Client: My target is the carrier domain of linear gramicidin synthase subunit A from Brevibacillus parabrevis: APTDELEQQLAQVWSHVLGIPQMGIDDHFLERGGDSIKVMQLIHQLKNIGLSLRYDQLFTHPTIRQLKRLLTEQK

The starting binder is an antibody Fv: VH: QVQLVQSGAEVKKPGASVKVSCKASGYNINQGSIHWVRQAPGQGLEWMGWILPALGLTNYAQKVQGRVTMTADTSTSTAYMDLRSLRSDDTAVYYCARSTVLRGMEVWGQGTTVTVSS VL: DIVMTQTPLSLSVTPGQPASISCKSSQSLVDSDGVNRLYWYLQKPGQPPQLLIYEASNRASGVPDRFSGSGSGTDFTLKISRVEAEDVGIYYCMQRRKLPATFGQGTKVEIK

The two are predicted to dock like this:
């Protein structure tokens, strides 16, 4: 389960984009209904909260835990 | 220059509601999050929650859950905090602050004094 | 909730002398990425808080280098190498490791 502010914000954004009630930090977005269109929607929404992400990075970091590590290491 | 300008002071009776506004200039409020923090007289800071204005997503501190609603109007670049069923211990200065998830609350509004008295 | 405890609660400093403020958390603030989610704010008289230090040790933009943060886990320190008149106010530590975000009770720094 999400425990910090970044994880909770990411989880809420994921749930919003995927149309599901909850998203765990180790859930794989493709297994929870993600596709390439929803990846583009996700990138757009992450930019709105101040996080830049390339399309390929999301596919190589398909869980919130993996993505959090990538985003914090970039900064 | 990035600024957050809050609405003016309010005096309320117990049981009433208050809605504090927080208008952003120098940036569009849909960028980042807006946090609300309050400070009772002579006391420290208390976090109340945040809103992601672009999506309308919120997270509230449990202490105020059920009594608070945070909203935003991105077309006017304004965030709002509505606190209902006011009690005397809600007397405080209420701050809005812009935050990014990686850095913290870097830009703060000037504060809005809310006094709850019978 | 994570309880943040600051010491001292009040500090009277001769101008030009160092000051040190301790912040202890009831739980570790180290996140899964190795980063401490600990922040320091200064609230000068009559002003809103301003960010000084983020993630335990990084100075925010425009913050003089006489301010430094250190520590990890549950024990953190803010140091001011030479206190100036403009440093007067109340210093707060804050954690964002777990919601709700919580602040220490504050340390009032004044010039004697």
């Amino acid at each position: 389960a999400p425990t910090d502010e970044l994880e909770q914000q990411l989880a809420q954004v994921w749930s919003h984009v995927l149309g599901i009630p909850q998203m765990g930090i180790d859930d794989h977005f493709l297994e929870r209904g993600g596709d390439s269109i929803k990846v583009m929607q996700l990138i757009h929404q992450l930019k709105n909260i101040g996080l830049s992400l390339r399309y390929d990075q999301l596919f190589t970091h398909p869980t919130i835990r993996q993505l959090k590590r990538l985003l914090t290491e970039q900064k | 220059q990035v600024q957050l300008v809050q609405s003016g002071a309010e005096v309320k009776k117990p049981g009433a509601s208050v809605k504090v506004s927080c208008k952003a200039s120098g940036y569009n409020i849909n960028q980042g999050s807006i946090h609300w923090v309050r400070q009772a007289p002579g006391q420290g800071l208390e976090w109340m929650g945040w809103i992601l204005p672009a999506l309308g997503l919120t997270n509230y501190a449990q202490k105020v859950q059920g009594r608070v609603t945070m909203t935003a109007d991105t077309s006017t670049s304004t965030a709002y905090m509505d606190l209902r069923s006011l009690r005397s211990d809600d007397t405080a200065v209420y701050y809005c602050a812009r935050s990014t998830v990686l850095r913290g609350m870097e830009v703060w509004g000037q504060g809005t004094t809310v006094t709850v008295s019978s | 909730d994570i309880v943040m405890t600051q010491t001292p609660l009040s500090l009277s400093v001769t101008p030009g002398q160092p000051a040190s403020i301790s912040c202890k958390s009831s739980q570790s603030l180290v996140d899964s990425d190795g980063v401490n989610r600990l922040y320091w704010y200064l609230q000068k008289p009559g002003q809103p808080p301003q960010l000084l230090i983020y993630e335990a040790s990084n100075r925010a933009s425009g913050v003089p280098d006489r301010f430094s943060g250190s520590g990890s886990g549950t024990d953190f320190t803010l140091k001011i190498s030479r206190v100036e008149a403009e440093d007067v106010g109340i210093y707060y530590c804050m954690q964002r490791r777990k919601l709700p975000a919580t602040f220490g009770q504050g340390t009032k720094v004044e010039i004697k």

How does it sit on the target?

Consultant: The predictions cannot place it reliably. All the structures we discuss, and every gain, loss or unchanged result, are computational estimates rather than measurements. H: and L: mark the binder's heavy and light chains, and target residues have no prefix. Numbering runs sequentially along each chain, without an antibody scheme. Each variant is made from, and compared with, the best design so far, the incumbent.

Client: Take L:L99→M in CDR-L3, where the leucine has no contacts we can trust. Does it strengthen binding to the target?

Consultant: Yes, predicted binding strengthens greatly, and this variant becomes the incumbent. The methionine forms a backbone-to-backbone hydrogen bond with T3 and lies against D4, E5 and Q8, where a target loop runs into a helix. Leucine has the same backbone groups, so the advantage probably comes from a flexible, unbranched side chain that lets the loops settle together.

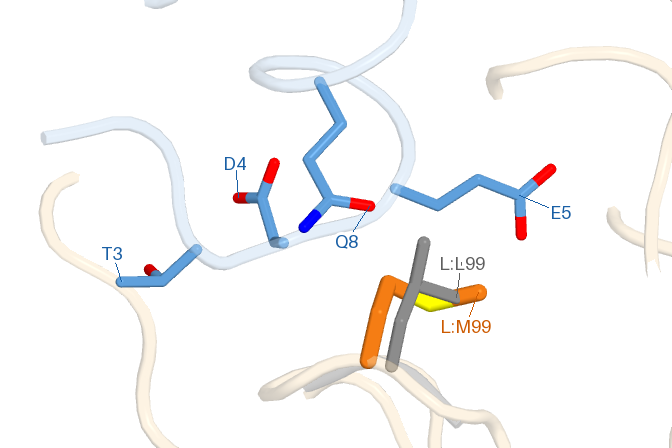
L:L99→M beside T3, D4, E5 and Q8, with the old side chain gray, the new one orange and target residues blue. Only one of the repeated predictions is pictured each time, with dashes for its possible hydrogen bonds; the text counts only contacts that most of the models share.

Client: In the same loop, L:R97 hydrogen-bonds to T3. Assess whether L:R97→H damages binding.

Consultant: It does; modelled binding suffers. Histidine makes a main-chain hydrogen bond with D4, but the bond to T3 is gone, perhaps because the shorter side chain cannot reach. New heavy-chain contacts with E5 and Q9 do not make up the difference.

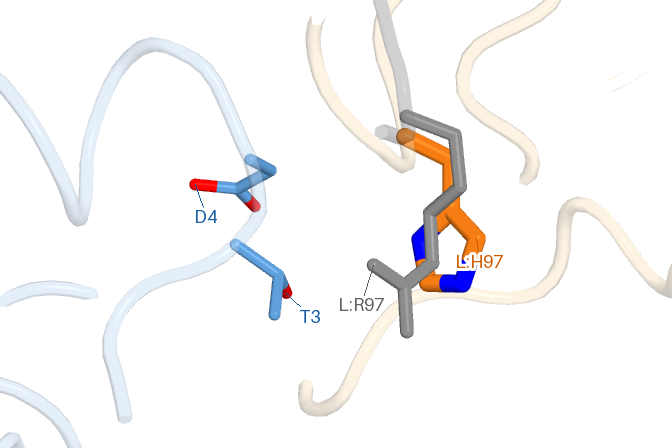
L:R97→H with target residues T3 and D4.

Client: L:R96 rests against E5, forming a salt bridge and a backbone-to-backbone hydrogen bond. Is the L:R96→Y variant a poorer binder than the incumbent?

Consultant: Yes, it is predicted to be poorer. Tyrosine still touches E5 and hydrogen-bonds to it, but a neutral ring cannot pair with the glutamate's charge, which is the likely cost. Across the interface, H:L55 also loses contact with V13 and H16.

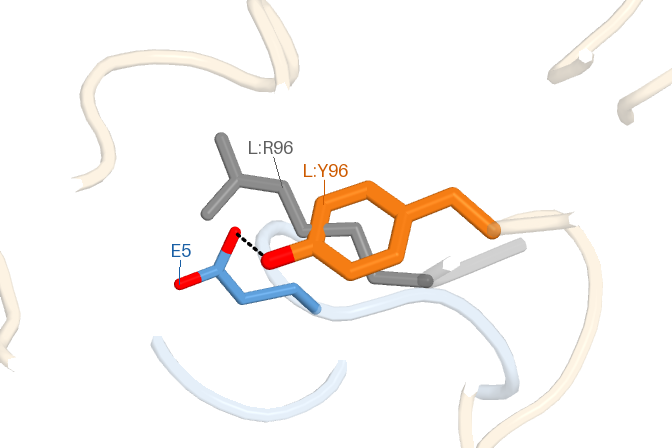
L:R96→Y with target residue E5.

Client: In CDR-H2, H:L57 lies along a helix at Q12, V13 and H16. Estimate whether H:L57→F improves, impairs or maintains binding.

Consultant: It likely impairs binding, going by the prediction. Phenylalanine covers the same residues, while nearby H:L55 comes away from V13 and H16. The larger ring may crowd its neighbour without reaching any new surface itself.

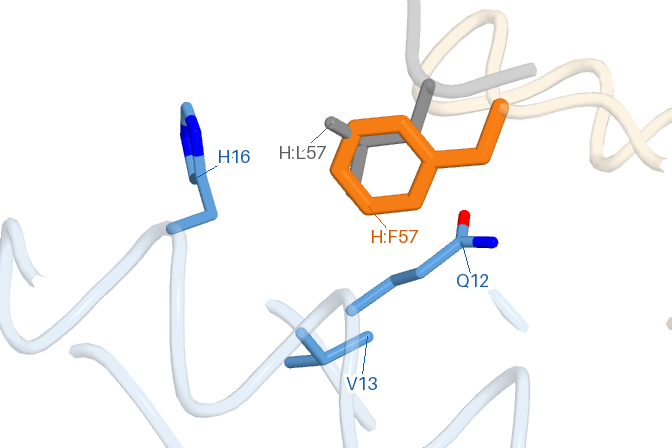
H:L57→F with target residues Q12, V13 and H16.

Client: L:D33 in CDR-L1 touches T72 and hydrogen-bonds to it. Would L:D33→N be a step backward?

Consultant: Yes, computed binding worsens. Asparagine sits against K68 and R69 instead of T72, and farther away CDR-H2 loses contacts with Q12 and V13. The side chains are similar in size, so I suspect that the charged carboxylate is the better partner for the threonine.

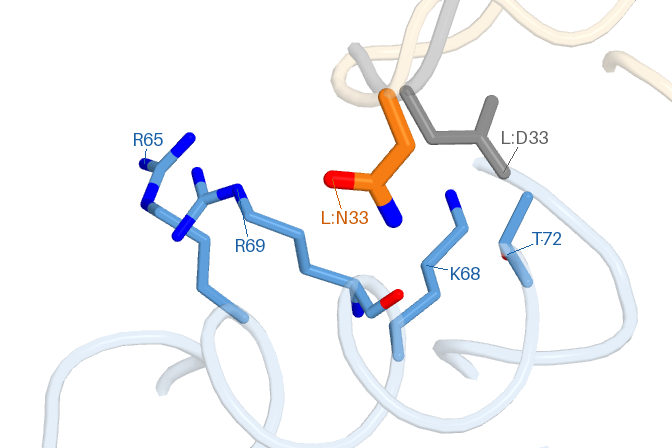
L:D33→N with target residues R65, K68, R69 and T72.

Client: Next door, L:S32 hydrogen-bonds to K68 and, through its backbone, to R69. Does L:S32→W strengthen binding?

Consultant: No, predicted binding gets much weaker, and the antibody no longer has a dependable placement. That leaves no new contacts to interpret. Plausibly, a bulky indole cannot fit where a small polar residue approaches the target so closely.

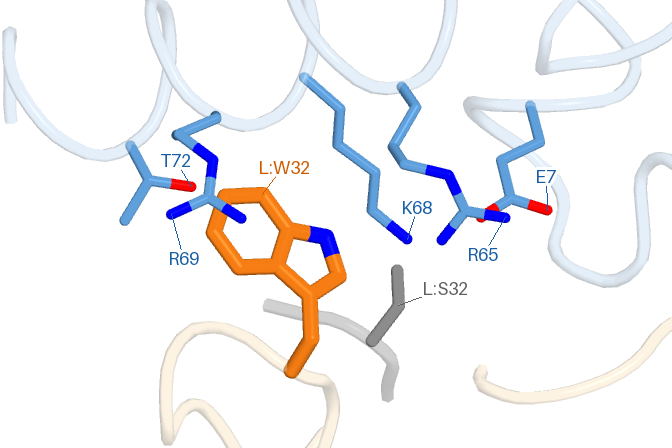
L:S32→W with target residues E7, R65, K68, R69 and T72.

Client: H:N59 in CDR-H2 only grazes Q8 and Q12. Assess whether H:N59→Y damages binding.

Consultant: It doesn't; predicted binding is stable. Tyrosine leans on Q8, and H:W50 gains contact with E5. There seems to be room for a ring here, but covering an exposed glutamine may be worth little. The incumbent keeps its asparagine.

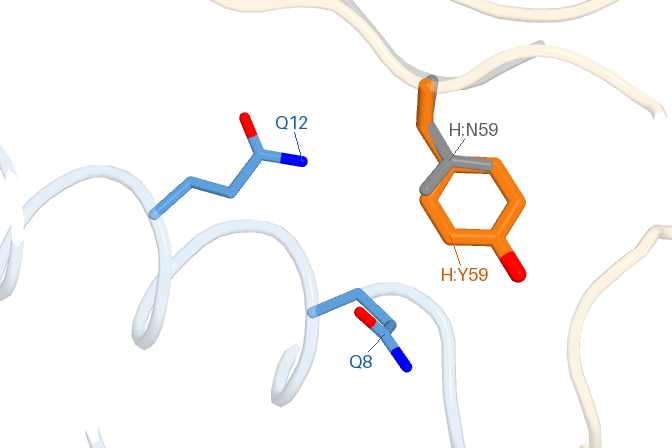
H:N59→Y with target residues Q8 and Q12.

Client: H:Q31 in CDR-H1 brushes N48, while H:L55 in CDR-H2 nestles against V13, H16 and Q45. Is a variant with both H:Q31→T and H:L55→S a poorer binder than the incumbent?

Consultant: Yes, a poorer one in the predictions. Threonine remains at the fringe of N48, and serine keeps only a faint contact with Q45. Gains elsewhere, including a salt bridge from L:R37 to D4, do not compensate. Losing leucine's hydrophobic surface is a plausible cause, though the mutations are not tested separately.

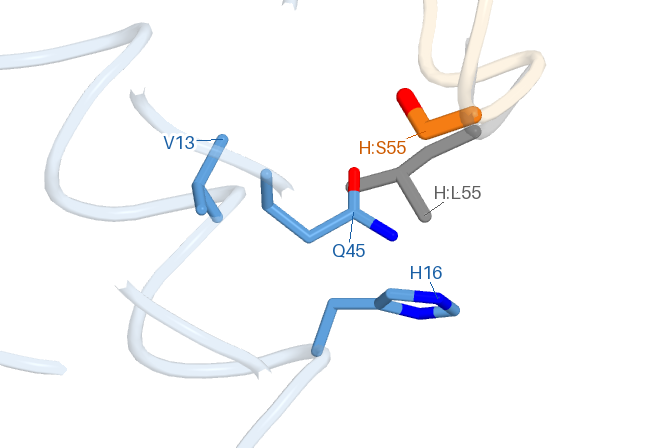
H:L55→S with target residues V13, H16 and Q45.

Client: H:W50 in CDR-H2 presses against Q9. Estimate whether H:W50→N improves, impairs or maintains binding.

Consultant: The expected effect is impaired binding. Asparagine only just reaches E5, and although other heavy-chain residues gain hydrogen bonds to E5, Q9 and Q12, packing at V13 and T72 loosens. The broad indole probably supports the fit against the helix in a way a small amide cannot.

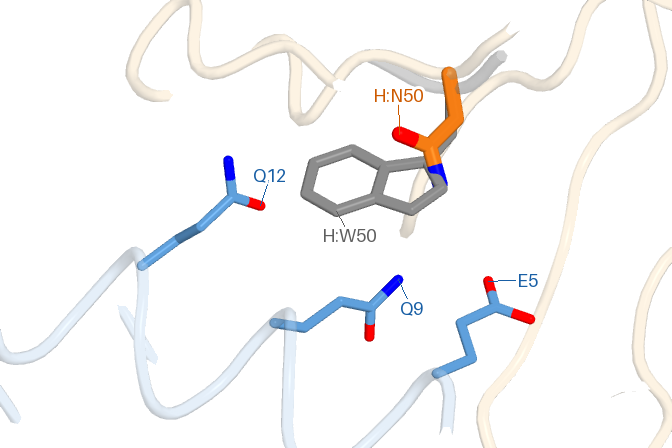
H:W50→N with target residues E5, Q9 and Q12.

Client: With H:Q31 skimming N48 and L:D33 bonded to T72, would H:Q31→S plus L:D33→L be a step backward?

Consultant: Yes, modelled binding worsens. Serine stays marginal at N48, leucine lies against K68 and R69, and L:S32 loses its hydrogen bond to K68. The pair prevents firm blame, but leucine leaves T72 just as asparagine does, which suggests that the aspartate's bond is useful.

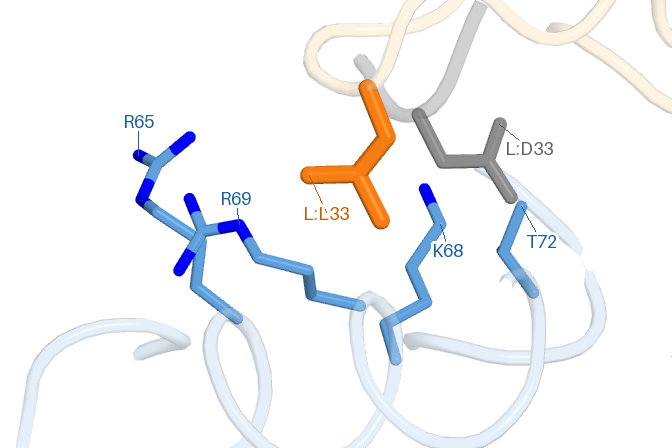
L:D33→L with target residues R65, K68, R69 and T72.

Client: In CDR-H3, H:L102 rests on K75 at the end of the target chain. Does H:L102→R strengthen binding?

Consultant: Yes, it strengthens predicted binding, and the variant becomes the incumbent. Arginine hydrogen-bonds to the backbone of Q74. Meanwhile H:S33 bonds to Q9, H:S99 bonds to E5 and H:H35 closes against E5, although L:D33 sits less snugly on T72. A long hydrogen-bond donor may suit this polar end better than leucine does. Those E5 and Q9 contacts also appear in losing variants, so they cannot explain the gain alone.

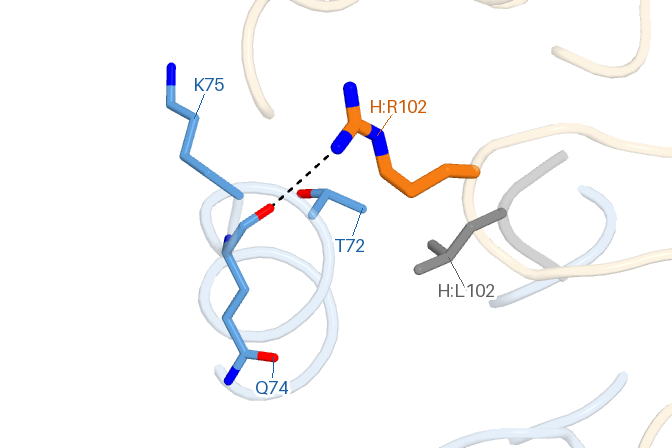
H:L102→R with target residues T72, Q74 and K75.

Client: H:M105 in CDR-H3 has no lasting contact with the target, and L:K98 in CDR-L3 hardly reaches T3. Assess whether H:M105→L together with L:K98→H damages binding.

Consultant: It doesn't; computed binding improves, and both mutations pass into the incumbent. Leucine still makes no consistent contact, and histidine only brushes T3, so their own contacts do not explain the result. L:R96 regains its main-chain hydrogen bond with E5, hinting at better loop positioning, but neither mutation can be credited alone.

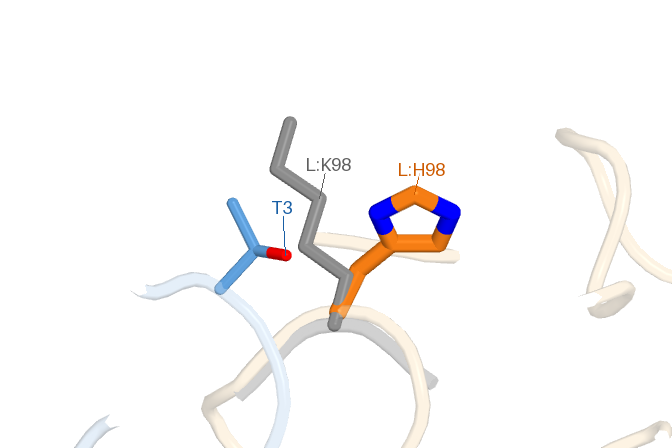
L:K98→H with target residue T3.

Client: In this incumbent, H:W50 lies against both Q8 and Q9. Is the H:W50→N variant a poorer binder on this background?

Consultant: Yes, it is predicted to be far poorer, with no reliable arrangement of the complex. Together with the earlier loss, that suggests the tryptophan's bulk helps seat the antibody, and that the mutations adopted since cannot stand in for it.

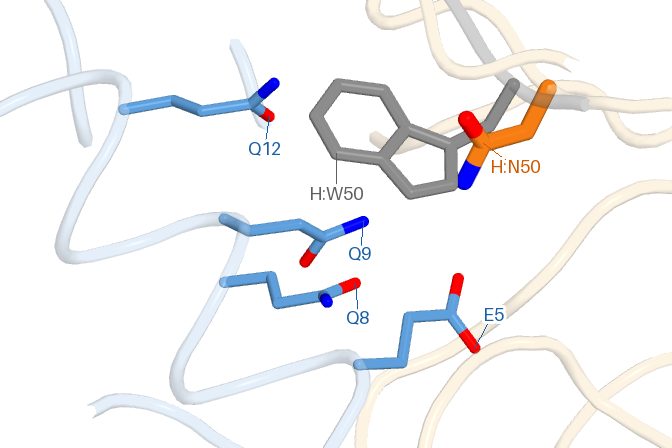
H:W50→N with target residues E5, Q8, Q9 and Q12.

Client: H:L57 now touches Q12 and V13. Estimate whether H:L57→F improves, impairs or maintains binding here.

Consultant: It likely impairs binding, and the predicted loss is large. The ring keeps those contacts and adds H16, but H:L55 shifts from H16 and Q45 to I49, and H:W50 leaves Q8. Again, phenylalanine appears to take space at its neighbours' expense.

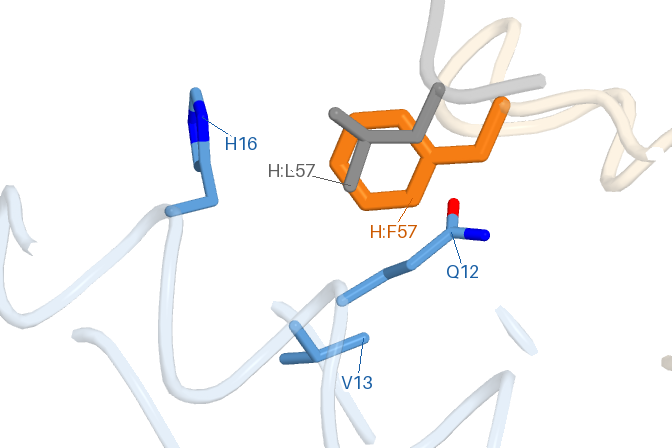
H:L57→F with target residues Q12, V13 and H16.

Client: L:R97 now has a main-chain hydrogen bond with D4 as well as its bond to T3. Would L:R97→H be a step backward?

Consultant: Yes, modelled binding worsens sharply. Histidine preserves the D4 bond but loses the one to T3, and H:V101 parts from L6, despite added contacts elsewhere. Both histidine variants lack that T3 bond, so arginine's reach to this loop probably matters.

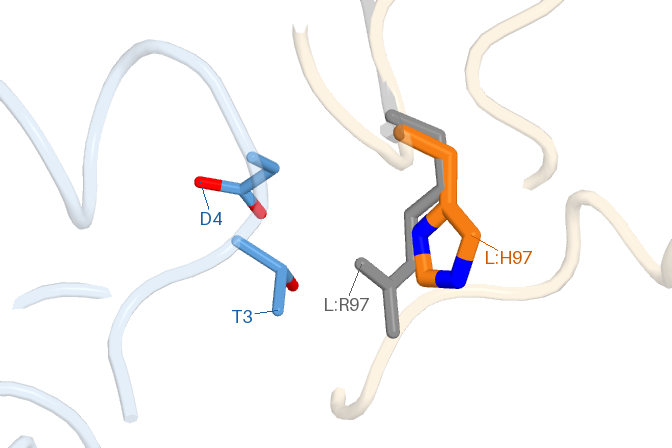
L:R97→H with target residues T3 and D4.

Client: H:Q31 makes only glancing contact with K47 and N48. Does H:Q31→Y strengthen binding?

Consultant: No, predicted binding stays about the same, and the incumbent stands. Tyrosine settles against N48 and their backbones hydrogen-bond, but the bonds from H:S33 to E5 and from L:S32 to K68 disappear. The gains and losses may simply cancel.

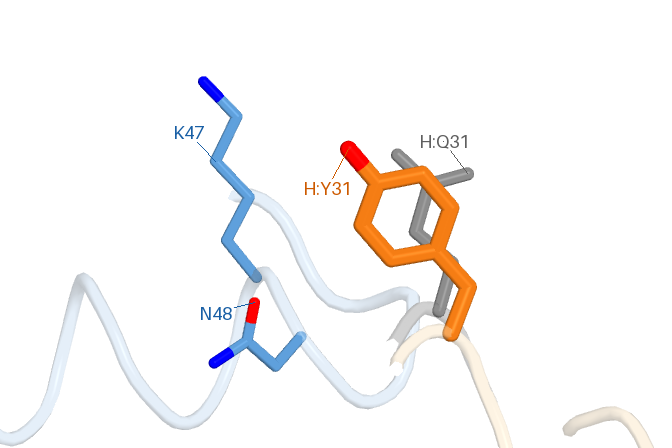
H:Q31→Y with target residues K47 and N48.

Client: H:V101 in CDR-H3 sits against hydrophobic L6 and L51, and H:L57 against Q12 and V13. Assess whether H:V101→I combined with H:L57→F damages binding.

Consultant: It does; computed binding suffers badly. Isoleucine keeps L51 but trades L6 for T72, while phenylalanine adds H16 and H:L55 again loses H16 and Q45. H:L57→F alone produces a large drop and could account for this one, so the isoleucine's own effect remains unclear.

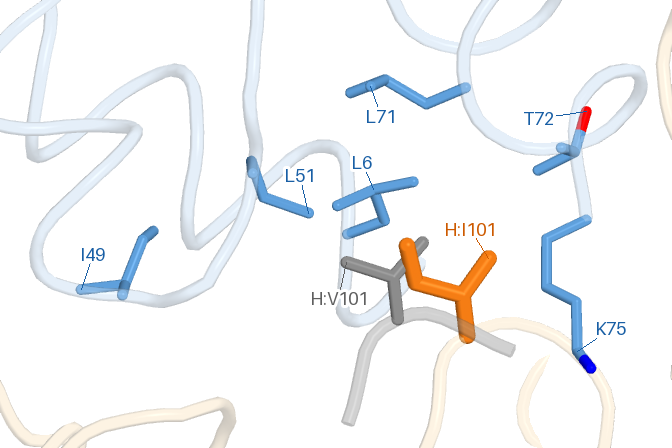
H:V101→I with target residues L6, I49, L51, L71, T72 and K75.

Client: H:T58 in CDR-H2 bonds to Q12 through its backbone. L:D31 in CDR-L1 forms a salt bridge with K68 but lies near the acidic D4 and E7. Is a variant with H:T58→N and L:D31→F a poorer binder than the incumbent?

Consultant: Yes, it is expected to be much poorer. Asparagine retains the Q12 bond. Phenylalanine touches K68 without pairing with its charge, L:S32 loses its bond to that lysine, and H:L55 leaves H16. Giving up the polar hold on K68 may cost more than relieving the repulsion saves, although H:T58→N could also contribute.

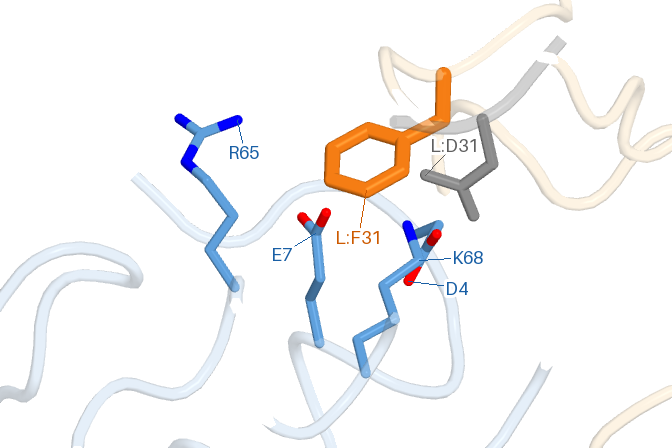
L:D31→F with target residues D4, E7, R65 and K68.

Client: L:H98 has just a light contact with T3. Estimate whether L:H98→R improves, impairs or maintains binding.

Consultant: It likely impairs binding, severely in the prediction. Arginine sits more firmly against T3, yet CDR-H2 loses contacts with Q8, Q12 and H16. A long, positive side chain here may shift the whole Fv. That would fit the earlier gain when lysine is replaced, without proving its cause.

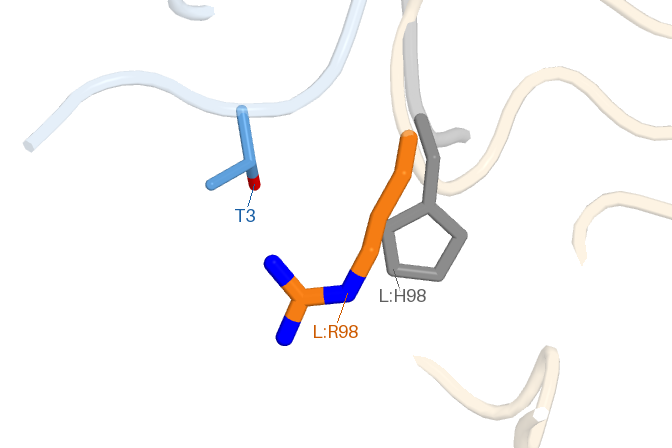
L:H98→R with target residue T3.

Client: Which design comes out best overall?

Consultant: The incumbent carrying L:L99→M, H:L102→R, H:M105→L and L:K98→H. It is predicted to bind far better than the start, with moderate confidence in the modelled interface. Its sequence is: VH: QVQLVQSGAEVKKPGASVKVSCKASGYNINQGSIHWVRQAPGQGLEWMGWILPALGLTNYAQKVQGRVTMTADTSTSTAYMDLRSLRSDDTAVYYCARSTVRRGLEVWGQGTTVTVSS VL: DIVMTQTPLSLSVTPGQPASISCKSSQSLVDSDGVNRLYWYLQKPGQPPQLLIYEASNRASGVPDRFSGSGSGTDFTLKISRVEAEDVGIYYCMQRRHMPATFGQGTKVEIK

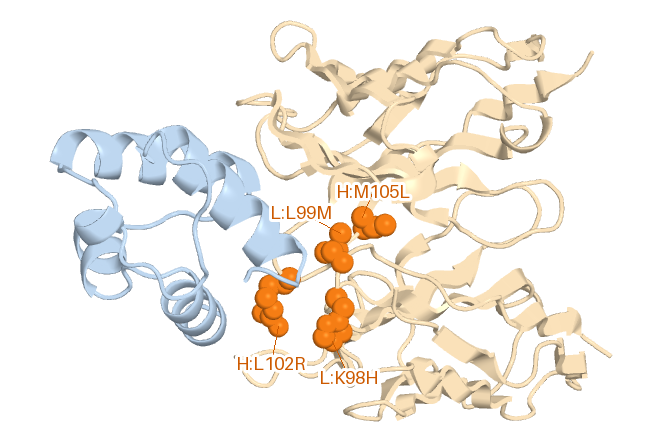
The whole final complex, with the target pale blue, the binder pale orange and the side chains that differ from the start as orange spheres.

Client: What does this target want from a binder?

Consultant: The predictions favor a CDR-L3 fitted closely to T3, D4 and E5, with flexible methionine at L:99, arginine at L:97 reaching T3, and arginine at L:96 pairing with E5. H:S33, H:H35 and H:S99 surround that glutamate with hydrogen bonds. Along the helix from Q8 to H16, they favor a broad tryptophan at H:50 and leucines at H:55 and H:57, while H:V101 covers L6 and L51. Facing K68 and T72, they favor the small acidic or polar L:D31, L:S32 and L:D33.

At the margin, arginine is preferred to leucine at H:102, though its Q74 bond does not persist in the final model. H:L105 and L:H98 are supported as a pair, and tyrosine at H:31 or H:59 brings no net benefit.

The predictions argue against shrinking H:W50, putting large aromatic rings at H:57 or L:32, placing arginine at L:98, and removing the polar partners of T3, E5, K68 or T72. Extra contact at one position tends not to pay when it loosens the fit elsewhere.